User: The target is a bacterial DUF1330 domain-containing protein: MAGYFIANVDVTDPVGFQEYAKGAPATVAAYGGAYLARGGAIEVLEGDWAPTRLTIIQFESVARAKAWFDSPEYQPFKEIRKRTTTARLLVIEGV

The starting minibinder is: QEKPYSEMTPEEKFDFISAGIESGEFEADVYISALMYALRGRGDEELIRRARELAARLRARRQ

Computed backbone of the complex, before any changes:
């Protein structure tokens, strides 16, 4: 079953976050991930929330998504993300 | 003389982000995302309208 990494991100420092945006995709690809959505336009259909940036990445499994998230390749970018955004992140099992 | 980005008003952030995108060196979606965050619950209707128009224009160029 596929695993999906989903990030709801508010970009608080766009200049700093640019480095993450340039470099993080290569780390995703190294773990077999594929972007399904990356900062595209959002239309809220229902509910009292206002996300500003959503990212959806498909991996072969939740285990692969977690391996990427904890990977040595991703850690420097994880640190950039933490200081340039506020974010809520999760992984979810697909069907 | 320039304020830190975090201290800018919504209008100042709009201008800063617009200038950064016009320079041509940035991923537009990052700056669009930052702009949508900067205006969430804060900008007046005209500024929000201008920001949405800018975002739509930039996304159309990428597609």

How does it sit?

Expert: Every structure and binding effect here is a prediction, with nothing made or measured. The binder's second helix supplies most of the interface. Its V30, Y31 and A34 cover a nonpolar patch formed by target V11, P14 and F17, while its D29 and S33 engage target R53. Binder M36 and Y37 lie against target T52.

From the flanking loops, binder E27 and R40 form salt bridges with target R38 and D10, respectively. Binder Y5, F16 and F26 touch target P14, V15 and Q18, and R59 in the third helix reaches target G39 and A41.

User: What does F16P+E27Y+D29Y do?

Expert: This mutant ranks far lower than the start, which remains the incumbent. No reliable binding pose emerges. The tyrosines remove the charges that pair with target R38 and R53, while proline replaces a ring touching target V15 and may distort the first helix. Any of these could contribute.

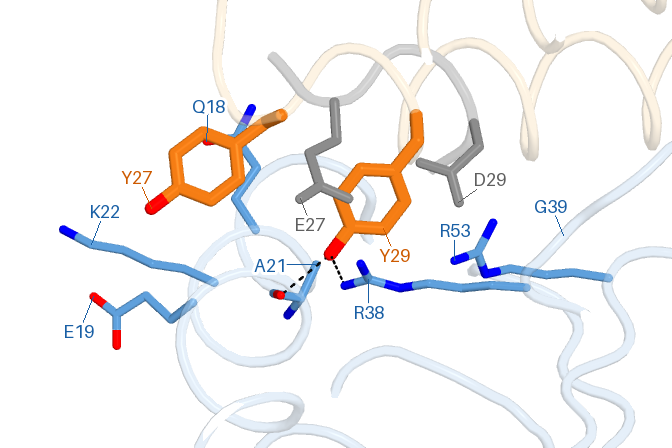
E27Y and D29Y near target R38 and R53, with old side chains gray, new ones orange and target residues blue. Dashes in these pictures mark polar contacts in a single prediction; some don't hold up in repeat predictions, and the text doesn't count them.

User: What about S33D+M36Y+R40K?

Expert: It is expected to be a much weaker binder, and its placement is uncertain. In the incumbent, S33 hydrogen-bonds to target R53, M36 rests on target T52, and R40 engages both target D10 and the backbone of target A50. Lysine keeps the charge but may not reproduce arginine's spread of hydrogen bonds, although the other substitutions could matter as much.

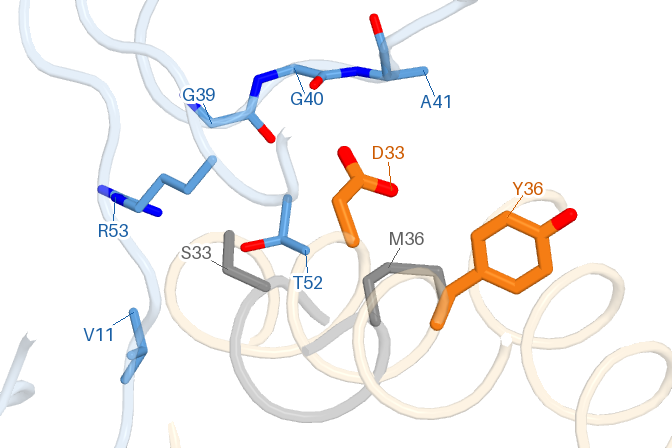
S33D and M36Y, overlaid on the earlier design's pose, near target T52 and R53.

User: And E25K+E27K+V30I?

Expert: It ranks about level, so the start stays. Binder I30 keeps valine's contacts with target P14 and F17 and adds target Q18. However, K27 gives up the salt bridge to target R38, both lysines only graze target Q18, and binder F16 and F26 lose their packing. Gains and losses may cancel.

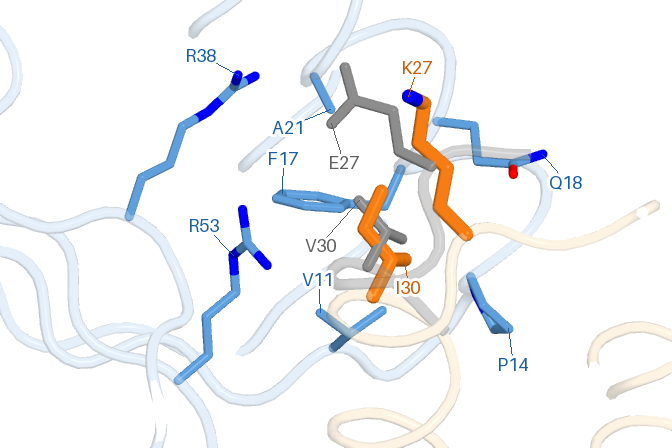
V30I and E27K with target P14, F17, Q18 and R38.

User: How does Y31F+R42K+R59F fare?

Expert: It is expected to be a much stronger binder and becomes the incumbent. Without its hydroxyl, the ring at binder position 31 extends its contacts from target P14 to V15 and Q18. Binder F59 trades arginine's hydrogen bond to the target G39 backbone for packing against target G40, while still covering target A41. Such small residues leave room for a flat ring.

Binder loop position 42 has no lasting contact either way. The phenylalanines are therefore the likelier contributors, though neither is isolated. The gain comes despite losing the salt bridge between binder E27 and target R38.

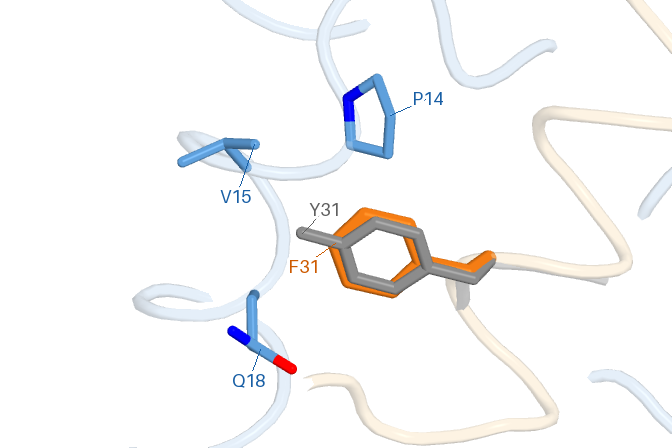
Y31F beside target P14, V15 and Q18.

User: What happens with E27P+V30I+L58A?

Expert: The combination is computed to be favorable, and all three substitutions carry forward. Binder P27 loses a backbone hydrogen bond to target Q18 but still rests against it, and may stiffen the loop. The larger I30 reaches target Q18 as well as P14 and F17. Binder position 58 stays off the interface.

Nearby, binder S33 moves its hydrogen bond from target R53 to the target V11 backbone, and binder D29 gains contact with target G39. V30I also appears in the earlier neutral mutant, so it does not guarantee a gain.

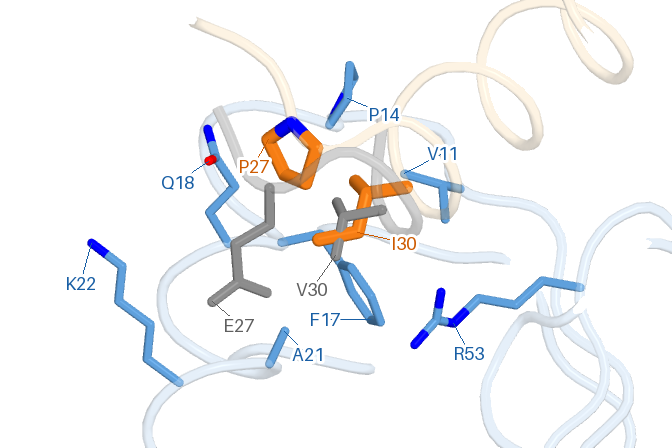
V30I and E27P near target P14, F17 and Q18.

User: What is the effect of A34N+R40Q+F59I?

Expert: It ranks far below the incumbent, without a dependable pose. Binder A34 fits against target V11 and P14, where a larger, polar asparagine may be hard to accommodate. Glutamine cannot preserve R40's salt bridge to target D10, and isoleucine removes the ring lying on target A41.

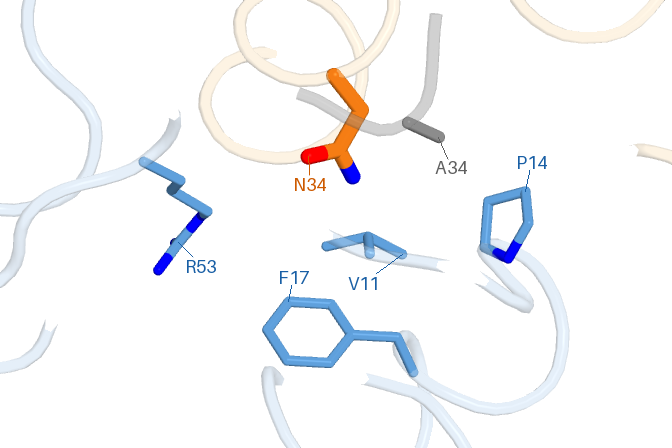
A34N with target V11, P14 and F17.

User: How about I30L+F59K?

Expert: This pair is computed to be strongly unfavorable. Binder L30 retains target F17 and Q18 but loses target P14, suggesting that the position of the side chain's branch matters. The flexible, charged K59 loses contact with target A41. Binder S33 also gives up its hydrogen bond to target V11.

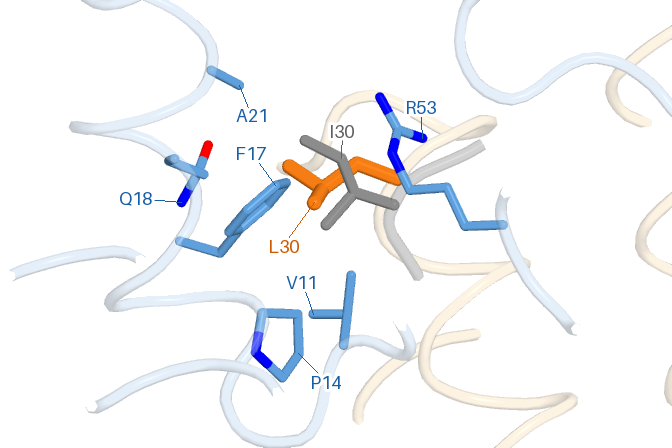
I30L among target P14, F17 and Q18.

User: And I30S+F31V+R62N?

Expert: A much weaker binder is expected, with no trustworthy pose. Binder I30 and F31 together cover target P14, V15, F17 and Q18, so shrinking both probably strips away nonpolar packing. Binder R62 only brushes target G39, making its replacement a less obvious cause.

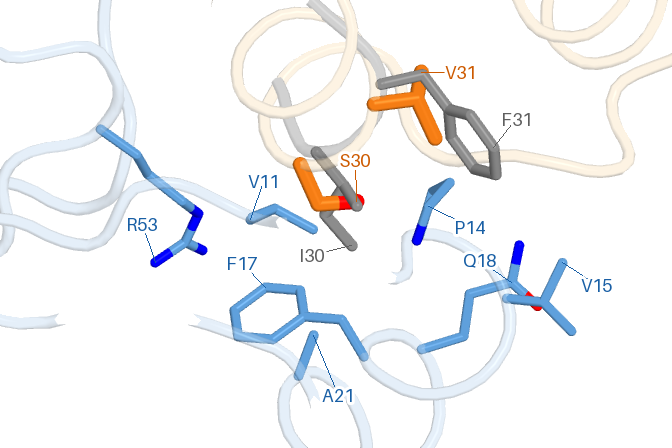
I30S and F31V facing target P14, V15, F17 and Q18.

User: What does Y5R+I30L+Y37E give?

Expert: It ranks much lower and cannot be placed with confidence. Charged side chains replace two rings, Y5 on target P14 and Y37 on target D10 and T12. Glutamate could be repelled by target D10, and leucine again changes the shape at binder position 30.

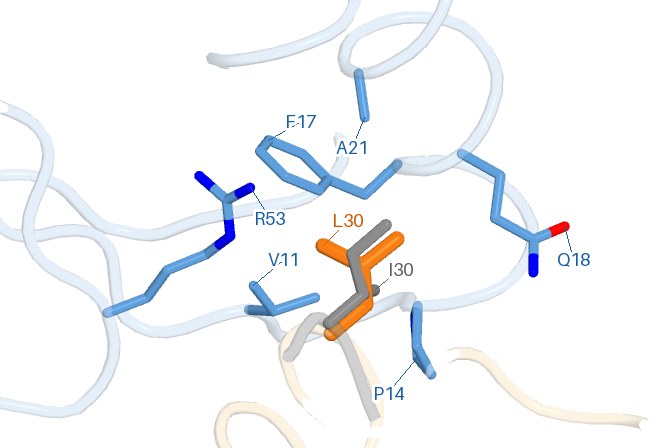
I30L near target V11, P14 and F17.

User: What about F31H+S33D+Y37F?

Expert: These substitutions are computed to be very unfavorable, leaving the pose unresolved. In the incumbent, S33 hydrogen-bonds to target T52 and the target V11 backbone. Aspartate adds bulk and charge and cannot donate a hydrogen bond as serine does. Histidine makes the ring on target P14 more polar, while F37 lacks a hydroxyl near target D10 and T12. Their effects cannot be separated.

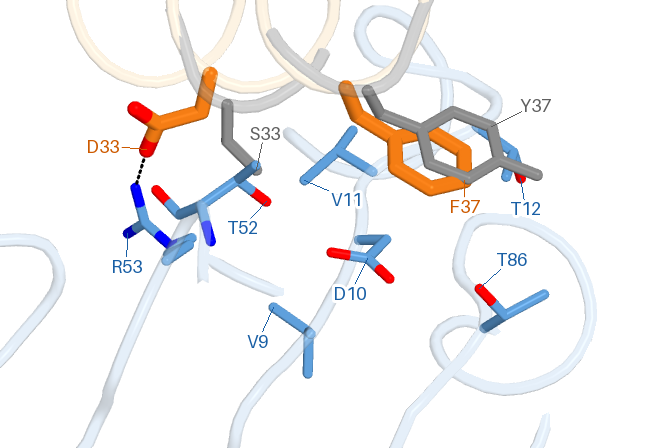
S33D and Y37F with target D10, V11, T12 and T52.

User: How does I30A+F59N+R62A compare?

Expert: It ranks far lower. Binder A30 keeps only target F17, losing P14 and Q18, and binder N59 scarcely reaches target A41. A62 loses a marginal contact with target G39, and binder R40 loses its hydrogen bond to target A50. Thinner packing at two separate sites plausibly explains the drop.

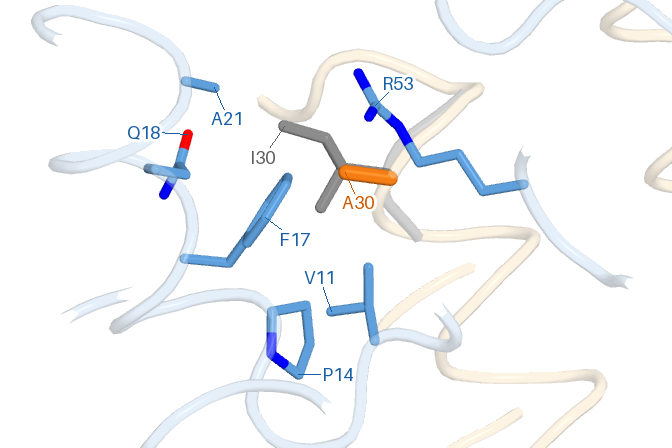
I30A opposite target P14, F17 and Q18.

User: And F16W+M36F?

Expert: This mutant ranks higher and becomes the incumbent. In the first helix, W16 lightly touches target V15, whereas F16 has no persistent contact in the previous incumbent. In the second, F36 only skims target T52, against which methionine packs. These contacts do not explain the improvement.

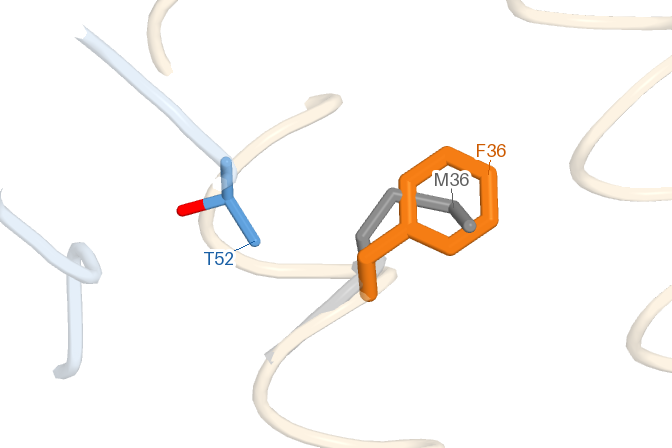
M36F beside target T52.

User: What comes of S33E+A34R+F59Y?

Expert: It is expected to be a far weaker binder, and no convincing pose is found. The small S33 and A34 sit close against target V11, so long, charged replacements probably crowd the helix away. Tyrosine adds a hydroxyl to the ring on target A41, but its own effect is unknown.

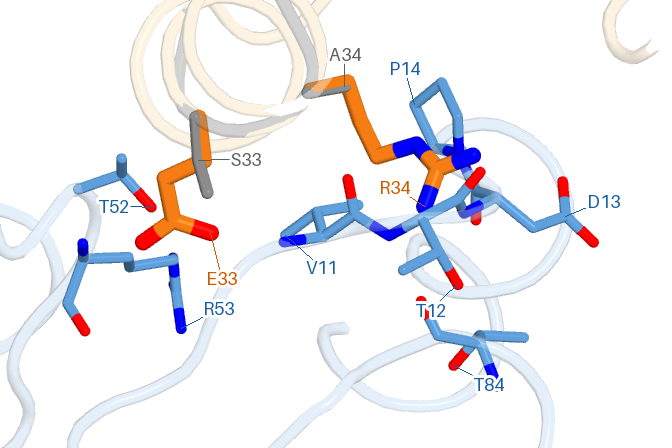
S33E and A34R, overlaid on the earlier design's pose, near target V11, P14 and T52.

User: How about I17A+F31L+F59R?

Expert: The set is computed to be highly unfavorable. Binder L31 loses the ring's contacts with target P14 and Q18, and binder I30 also slips off target Q18. R59 still touches target A41. Binder position 17 has no sustained target contact, though alanine might loosen the fold. New packing by binder W16 and F26 apparently fails to compensate.

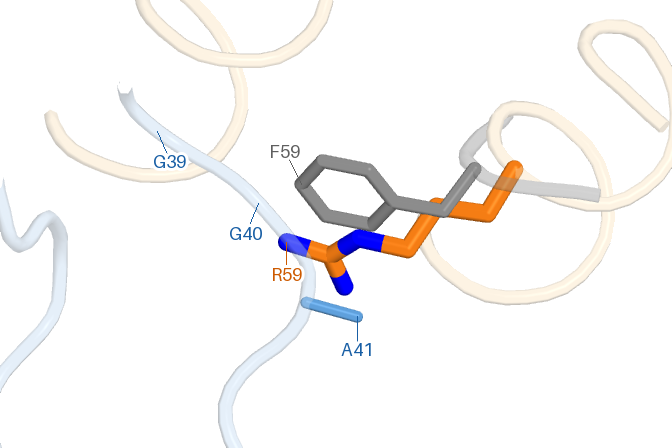
F59R alongside target G39, G40 and A41.

User: What does F31L+F59A do?

Expert: It ranks much lower than the incumbent. Binder L31 only grazes target P14, and A59 hardly meets target A41, although binder W16 and F26 again gain contacts. Both replacements are nonpolar, which suggests that size or aromatic shape matters at one or both positions.

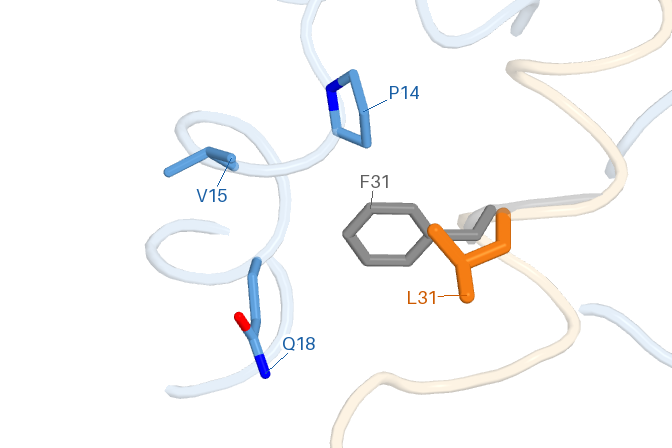
F31L near target P14, V15 and Q18.

User: And S33Y+F59L?

Expert: A much weaker binder is expected. Binder Y33 hydrogen-bonds to the target G39 backbone and leans on target R53, abandoning serine's bonds to target V11 and T52. Binder D29 loses its own contacts with target G39 and R53, including the salt bridge, perhaps displaced by the ring. Meanwhile, L59 no longer holds target A41.

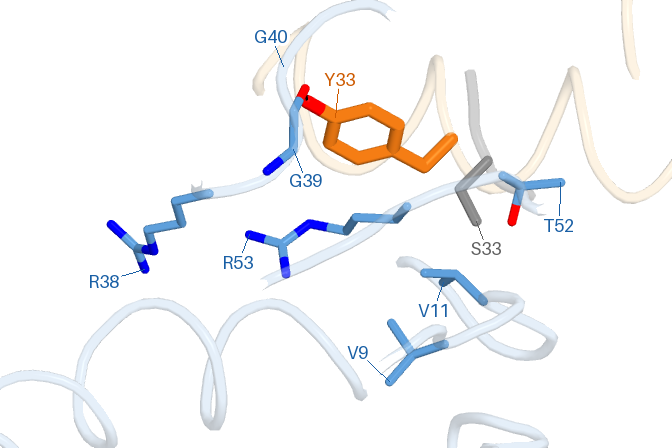
S33Y among target V11, G39, T52 and R53.

User: How does P27D+F31Y+F59R fare?

Expert: It ranks far lower. Binder D27 retains only a glancing contact with target Q18. Y31 keeps its packing and even adds a hydrogen bond to target Q18, and R59 still meets target A41, so contacts alone explain little. Positions 31 and 59 revert to their starting residues here, which fits a preference for nonpolar rings, though losing the proline may also count.

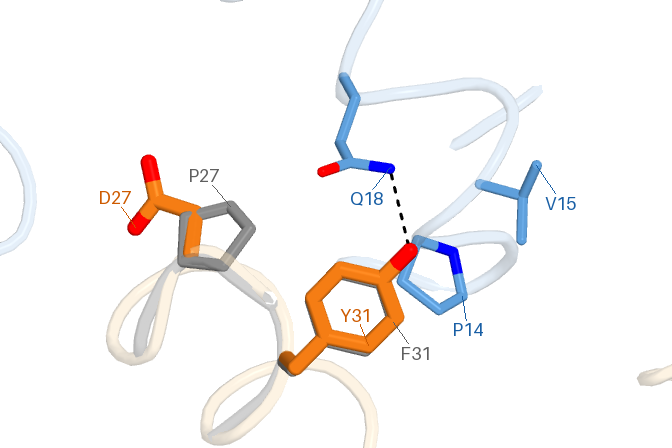
F31Y and P27D with target P14, V15 and Q18.

User: Which design is best overall, and what does this target want?

Expert: The best carries F16W+E27P+V30I+Y31F+M36F+R42K+L58A+R59F. It ranks far higher than the start and has a confidently predicted interface.

Its sequence is: QEKPYSEMTPEEKFDWISAGIESGEFPADIFISALFYALRGKGDEELIRRARELAARAFARRQ

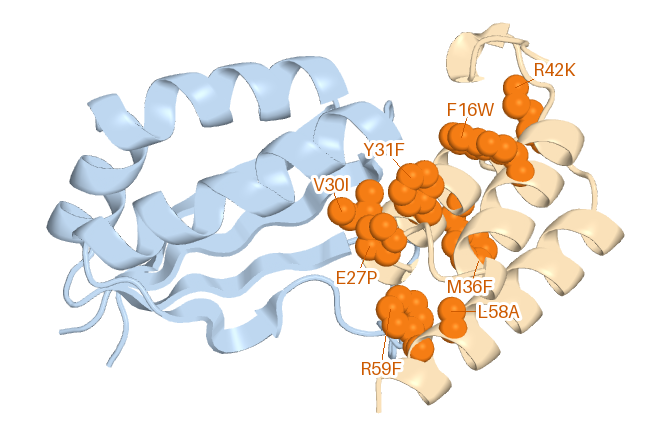
The whole final complex, with the target pale blue, the binder pale orange and side chains that differ from the start as orange spheres.

The predictions favor a nonpolar binder face over target P14, F17 and Q18, built from isoleucine at 30 and phenylalanine at 31 and bordered by Y5 and P27. They also favor phenylalanine at 59 against target A41, and small residues where the helix approaches target V11: serine at 33 for hydrogen bonding and alanine at 34 for a close fit.

Around this core, the preferred design keeps D29 paired with target R53, R40 paired with target D10, and Y37 over target D10 and T12. Binder W16 and F36 are favored together, for unclear reasons.

Because every mutant combines substitutions, these individual preferences are inferences. The predictions argue against bulk or charge at binder positions 33 and 34, leucine or very small residues at 30, and smaller or more polar replacements for the rings at 31 and 59.